The target is the single-stranded DNA-binding protein from Cellulosilyticum.

Target sequence: MNQVNLMGNVTRDLELKESATHHKYVQFVLAVNPIGSKDRSADFINMVAFGTQAERLSSYVQKGTKLAVSGHLASESYVNKDGAQRTSTNVVIETFELVGKNKSKVKEEAVEA

Starting binder: MSEEKKRLLKETMLELAEKLIEVLKEGPENASEIIKELEELKKEIKKDPEATALRAIDIFFKVMEKYRDSKIGSGFAMFQAIEEILQ

This is the structural model for those sequences.
Amino acid sequence: MNQVNLMGNVTRDLELKESATHHKYVQFVLAVNPIGSKDRSADFINMVAFGTQAERLSSYVQKGTKLAVSGHLASESYVNKDGAQRTSTNVVIETFELVGKNKSKVKEEAVEA
Amino acid sequence: MSEEKKRLLKETMLELAEKLIEVLKEGPENASEIIKELEELKKEIKKDPEATALRAIDIFFKVMEKYRDSKIGSGFAMFQAIEEILQ
């Protein structure tokens, strides 16, 4: 079984990309610190999401956004357009949630004057 | 497109198709129709990779998206390489 669960911060703003046949996807890097620490030992994990997930990510996520991600690893070796051998490993996002302290703040009653 | 890029396009599309077929055979039920479609796509790629490229991209993306929750390891890097060759 191939399963990954990660929590980390997005390293840069996302770009919603489009295939030659107009399918939407997104590719980005998540910085993951060991055991909730933001010490200098962050792991930089390549992420990919497709279709509706990619659209949602691009709408809600920006540089610095904290995400909780569930997905799986995909590792591939290939030859790029310039003829160079490349190896790439990505997490294919299955689900994600924003991790944040959104205004859970109880609203302050407005007293009309 | 150069003959070198044309050969690379063919090889990369075939490799991705094979990867997706292998993963689908070990993955979820009801993948037999998609596997059959990928096998036919391989025959078309071998015959004329340039003429097949857009159809291949469409099929590859749909498979990667539809089965993303099935732990099949996406082939995304090869997909992206195919698109870069076509630019």

All structures and outcomes below are computed predictions, and none has been measured in the lab.

## Ile57Arg and Glu65Phe

With Ile57Arg and Glu65Phe in binder helix 3, predicted affinity is far lower. Originally, Ile57 grazes target residues Ser19 to Thr21, and Glu65 rests against target Phe50. The mutant cannot be placed reliably, so crowding by the larger side chains is only a guess. The starting binder remains the template, the design that each new mutant is built on and compared with.

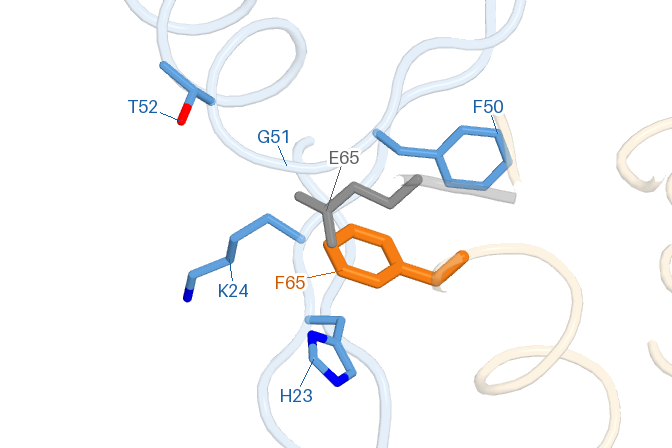
Glu65Phe, with the old side chain in gray, the new one in orange, and target residues including His23 and Phe50 in blue. Each close-up shows one of several predicted models, with close polar atoms joined by dashes; a bond that most other predictions lack is treated as absent in the text.

## Phe76Leu and Gln80Asp

Phe76Leu and Gln80Asp, both in helix 4, make the modelled interaction much weaker. Binder Phe76 sits against target Tyr25, Gln27, Val48 and Phe50, while Gln80 hydrogen-bonds to that same Gln27. No dependable complex emerges. Leucine may underfill this largely hydrophobic patch, and aspartate may be too short to keep the bond.

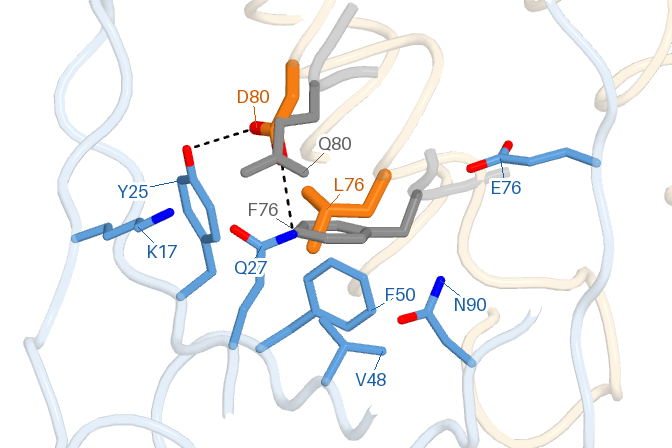
Phe76Leu and Gln80Asp with target Tyr25, Gln27, Val48 and Phe50.

## Gly73Ala and Ala77Gly

Combining Gly73Ala, in the loop before helix 4, with Ala77Gly in that helix is expected to enhance affinity. Ala73 lightly touches target Ala74, whereas the glycine had a backbone hydrogen bond to target His72. Gly77 gives up packing against target Tyr78 but keeps its backbone bond to target Glu76. Binder Phe60 also picks up target Phe50, suggesting that the interface settles differently. Both changes enter the template.

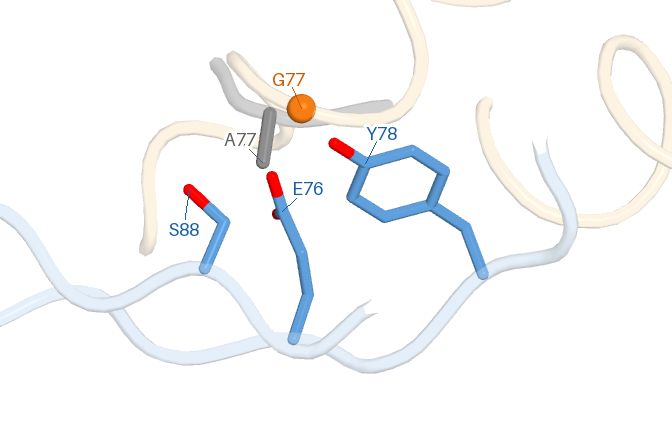
Ala77Gly beside target Glu76, Tyr78 and Ser88.

## Asn30Asp and Phe79Leu

The predicted effect of Asn30Asp with Phe79Leu is strongly negative. Loop position 30 has no lasting target contact in either form. In helix 4, Phe79 lies against target Ser19 and Tyr25, and leucine holds neither. The missing ring is the likelier cause, although the two changes are not separated.

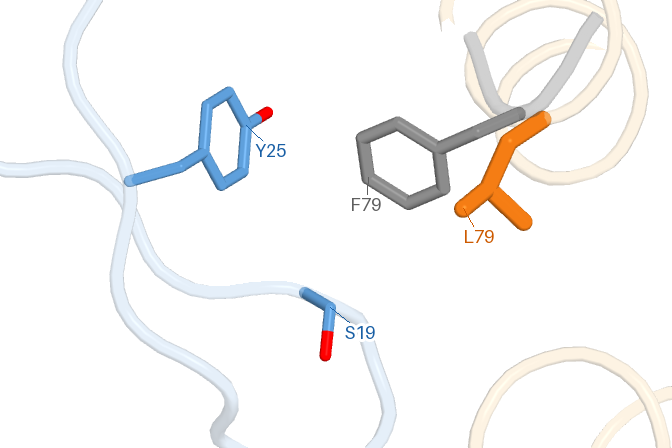
Phe79Leu with target Ser19 and Tyr25.

## Asn30Asp and Ala81Val

Pairing Asn30Asp with Ala81Val is predicted to be very harmful. Position 30 again stays off the target. In helix 4, valine keeps alanine's contact with target Tyr78 and adds target Asn80, but helix 3 loses contacts with target Ser19, His23 and Phe50. The branched side chain may nudge the binder out of position, though Asp30 could carry its own cost.

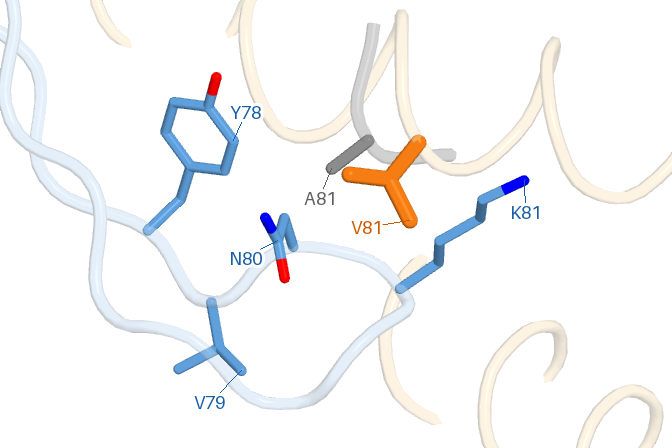
Ala81Val near target Tyr78 and Asn80.

## Pro49Val and Ser74Glu

Pro49Val and Ser74Glu are expected to reduce affinity sharply. Pro49, in helix 3, makes no sustained contact, while loop residue Ser74 skims target Ala74, Glu76 and Val92. The mutant's placement is uncertain. A glutamate here might be repelled by target Glu76, and removing the proline might affect the binder's own fold.

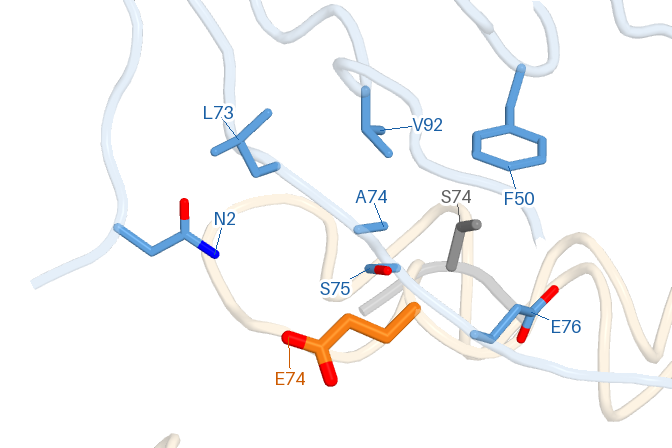
Ser74Glu among target Ala74, Glu76 and Val92.

## Leu8Pro and Ala73Val

After Leu8Pro and Ala73Val, the modelled interaction gets far weaker, with no trustworthy bound arrangement. Leu8 in helix 1 normally leans on target Val79 and Lys81. Proline lacks the backbone NH that a helix needs, so it probably distorts this segment. Valine may also be too bulky where binder Ala73 meets target Ala74.

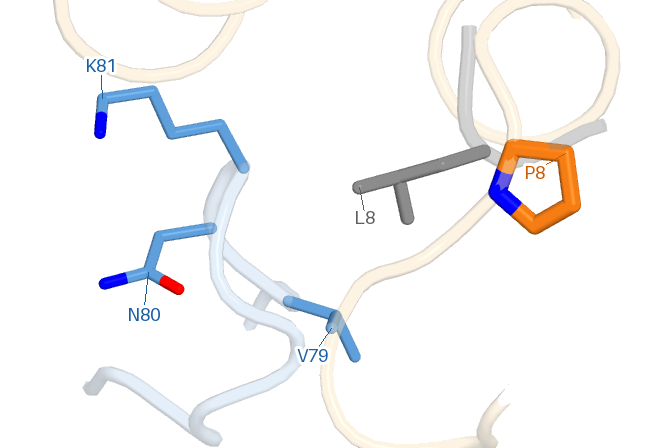
Leu8Pro laid onto the earlier design's pose, next to target Val79, Asn80 and Lys81.

## Ile57Phe and Lys71Asn

The mutant carrying Ile57Phe and Lys71Asn has much lower predicted affinity. In the template, Ile57 contacts target Thr21. Loop residue Lys71 forms a salt bridge with target Glu94, hydrogen-bonds to target Gln3 and the Asn2 backbone, and lies along target His72. There is no reliable mutant complex to inspect, but asparagine presumably lacks the reach and charge for that job.

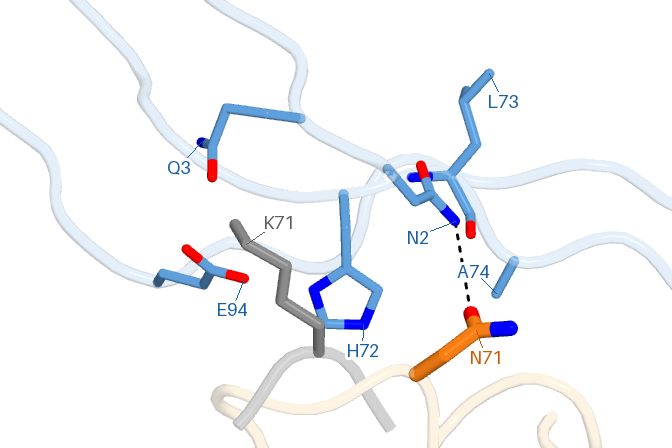
Lys71Asn with target Asn2, Gln3, His72 and Glu94.

## Val23Ala and Asp69His

Together, Val23Ala and Asp69His are predicted to be helpful. Position 23 in helix 1 has no regular target partner before or after. In the loop, Asp69 holds a negative charge close to target Glu94, whereas histidine packs against that glutamate. Relief of repulsion is the natural reading, although neither change is tested alone. The template takes up both.

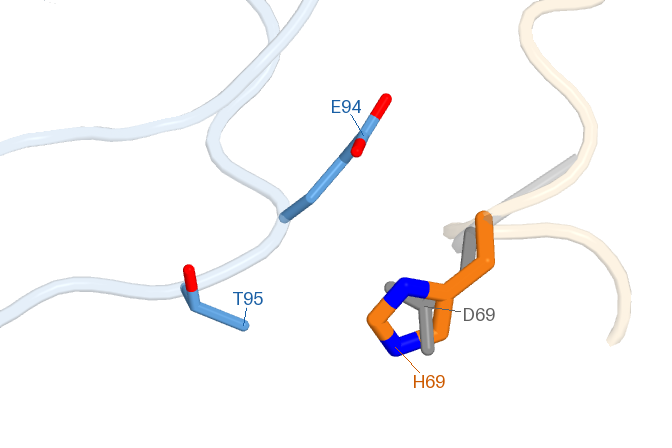
Asp69His beside target Glu94 and Thr95.

## Lys71Glu and Met78Lys

Lys71Glu plus Met78Lys leaves the modelled interaction much weaker. Glu71 still touches target Asn2 but loses the lysine's hydrogen bonds and its salt bridge to target Glu94. In helix 4, Lys78 retains methionine's backbone bond to target Glu76 and adds a bond to the target Ser77 backbone. The charge reversal at binder position 71 looks like the main problem.

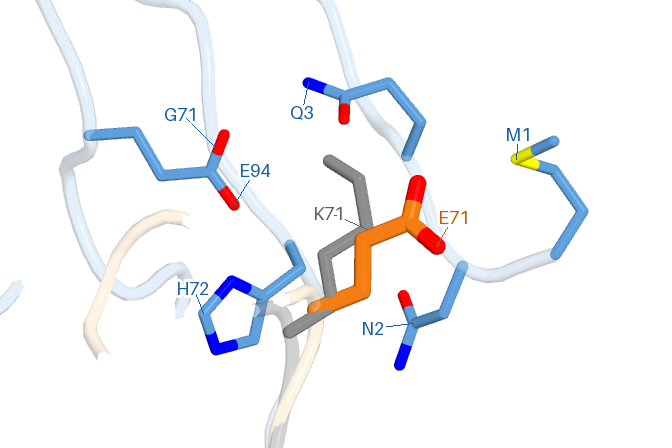
Lys71Glu alongside target Asn2, Gln3, His72 and Glu94.

## His69Ser and Met78Gln

For His69Ser with Met78Gln, predicted affinity is lower. Serine loses the histidine's packing against target Glu94 and only brushes target His72. Gln78 trades the backbone bond to target Glu76 for a hydrogen bond to the backbone of target Ser77. Either loss could account for the decline.

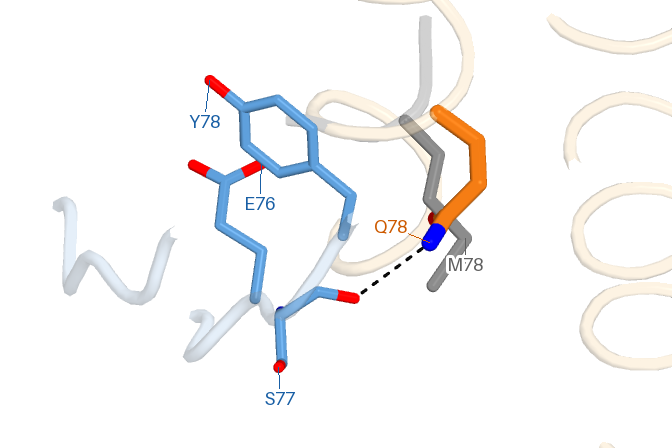
Met78Gln with target Glu76, Ser77 and Tyr78.

## Met78Asn and Glu84Asn

Met78Asn and Glu84Asn, both in helix 4, have a large negative predicted effect. Asn78 loses the backbone bond to target Glu76 and makes only glancing contact. Asn84 still touches target Lys81 but cannot form the glutamate's salt bridge. Asparagine is also a poor helix former, which may add to the cost.

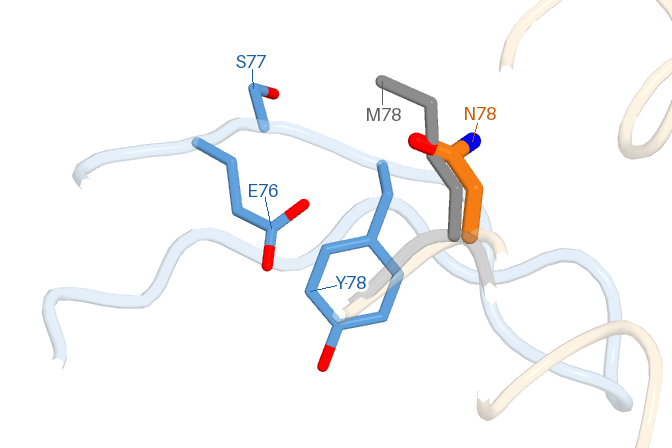
Met78Asn near target Glu76, Ser77 and Tyr78.

## Gly77Phe and Glu84Trp

Introducing Gly77Phe and Glu84Trp is expected to reduce affinity greatly, and no convincing complex results. In the template, the Gly77 backbone bonds to target Glu76, and Glu84 pairs with target Lys81. Such a close backbone approach probably leaves little room for a ring, while tryptophan removes the complementary charge.

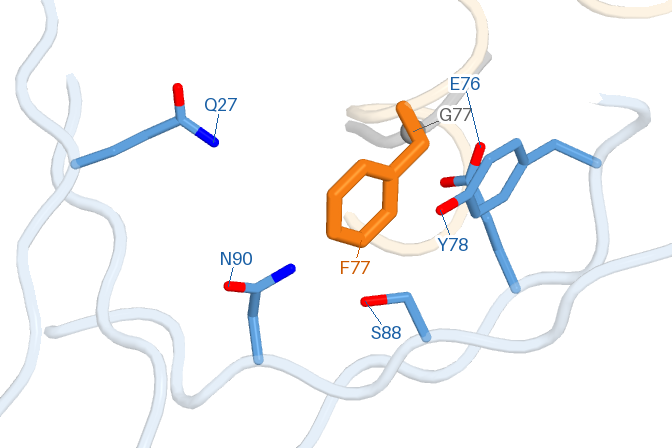
Gly77Phe among target Gln27, Glu76, Tyr78 and Asn90.

## Phe61Tyr and Glu83Gln

With Phe61Tyr and Glu83Gln, the modelled interaction weakens dramatically. Phe61 in helix 3 nestles among target Ser19, His23, Tyr25 and Phe50. Tyrosine hydrogen-bonds to the target backbone at Lys24 and Gly51 but lets go of Ser19 and Tyr25. Gln83 in helix 4 preserves the glutamate's contacts with target Ser19 and Ala20, so suspicion falls on the new hydroxyl pulling the ring out of place.

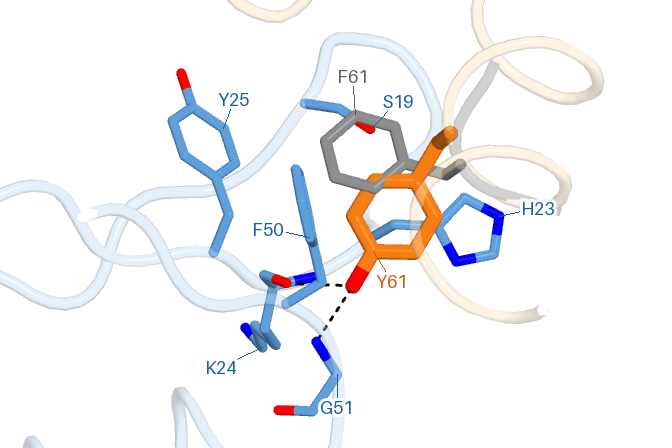
Phe61Tyr with target His23, Lys24, Tyr25, Phe50 and Gly51.

## Ile57Ala and Ala81Val

The combination of Ile57Ala and Ala81Val is predicted to be harmful. Ala57 no longer reaches target Thr21, and Val81 again adds target Asn80 to the Tyr78 contact. As in the earlier Val81 mutant, binder Phe60 and Phe61 lose target Phe50 and Ser19, respectively. That repetition hints at a shift caused by valine, without isolating it.

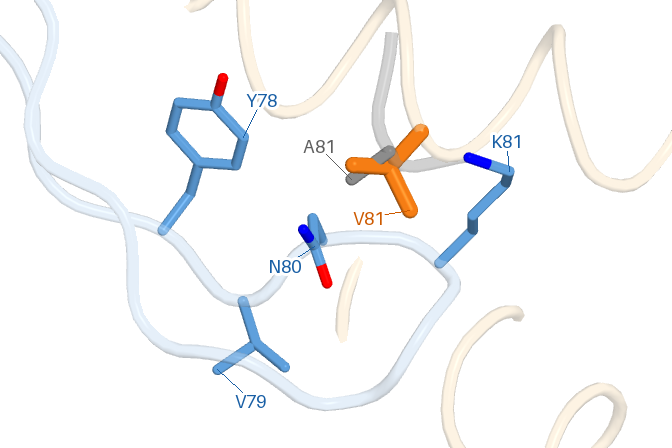
Ala81Val alongside target Tyr78, Val79, Asn80 and Lys81.

## Thr12Ala and Met64Phe

Thr12Ala and Met64Phe bring predicted affinity down steeply. Thr12 in helix 1 has only marginal contact with target Val79, while Met64 in helix 3 presses against target Phe50. Flexible methionine may fit where a rigid ring cannot, but the mutant's position is too uncertain to check this.

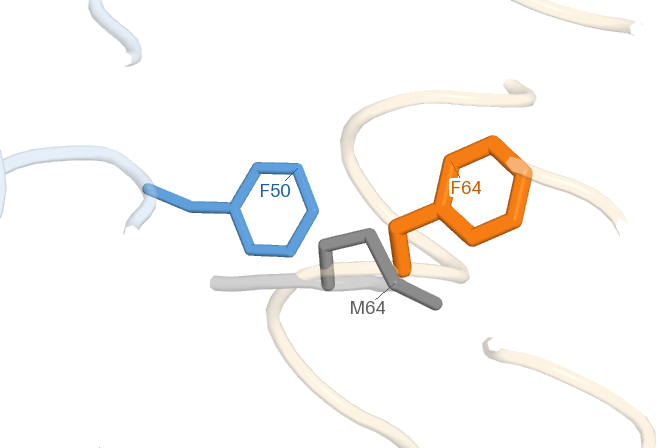
Met64Phe next to target Phe50.

## Arg68Val and Ser70Thr

With the loop changes Arg68Val and Ser70Thr, the modelled interaction gets stronger. Arg68 touches target Gln53 and Glu94 and bonds to the latter's backbone, while valine keeps only the Glu94 packing. Position 70 has no persistent contact either way. Nearby, binder Ala73 settles against target Ala74, and binder His69 leaves target Glu94. The contacts do not clearly explain the gain, though beta-branched residues might stiffen the loop. Both changes join the template.

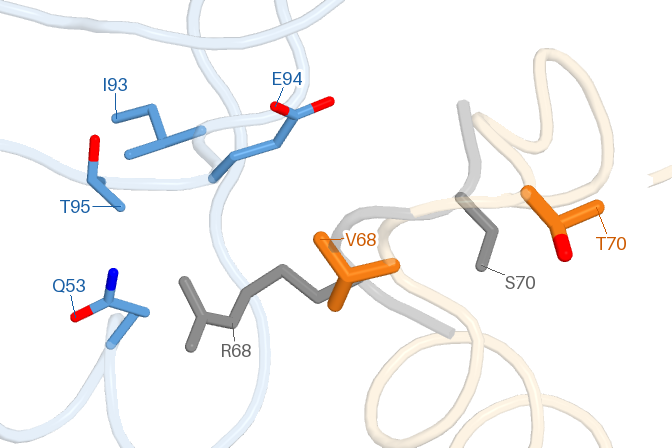
Arg68Val and Ser70Thr with target Gln53 and Glu94.

## Leu54Asp and Phe61Ile

Leu54Asp and Phe61Ile in helix 3 are predicted to be severely harmful. Aspartate loses the leucine's contact with target Thr21. Ile61 retains target His23 and Tyr25 but misses Ser19 and Phe50. Alongside the tyrosine mutant, this suggests a site suited to a flat ring without a hydroxyl. The template stays as it is.

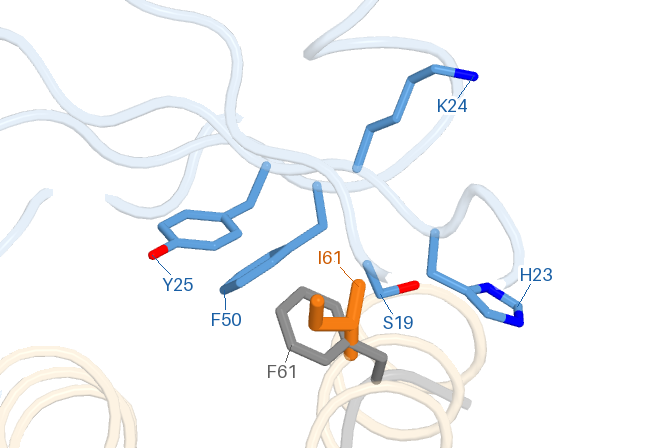
Phe61Ile among target Ser19, His23, Tyr25 and Phe50.

## What the predictions favor

The best design carries Val23Ala, Arg68Val, Asp69His, Ser70Thr, Gly73Ala and Ala77Gly, and its predicted affinity is far higher than the starting binder's.

Final binder: MSEEKKRLLKETMLELAEKLIEALKEGPENASEIIKELEELKKEIKKDPEATALRAIDIFFKVMEKYVHTKIASGFGMFQAIEEILQ

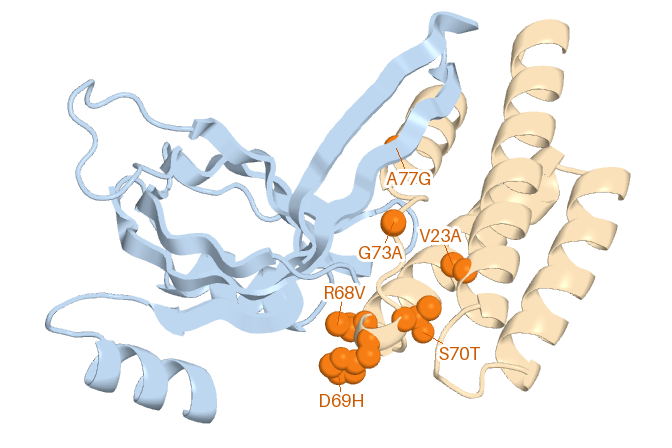
The whole final complex, with the target in pale blue, the binder in pale orange, and side chains that differ from the start as orange spheres.

Because every mutant carries two changes, preferences at single positions are inferences. The predictions favor a hydrophobic center, with binder Phe61, Phe76 and Phe79 around target Tyr25, and binder Phe60, Phe61, Met64 and Phe76 around target Phe50. Every weaker mutant with an interpretable complex loses the Phe60 contact. At the edges, aliphatic Leu54 and Ile57 cover target Thr21, and Leu8 covers target Val79 and Lys81.

Along the target strand from His72 to Tyr78, the modelled interface relies on backbone hydrogen bonds and small binder residues: Ala73, Ser74, Gly75, Gly77 and Ala81. Near target Glu94, it favors a long, positive Lys71, histidine over aspartate at binder position 69, and Val68 together with Thr70. Binder Gln80 supplies a hydrogen bond to target Gln27, and Glu84 sits against target Lys81.

The predictions argue against acidic residues at binder positions 69, 71 and 74, extra bulk along that target strand, polar replacements for Met78, and proline within helix 1. They also disfavor replacing the binder's central phenylalanines, even when the substitute gains hydrogen bonds.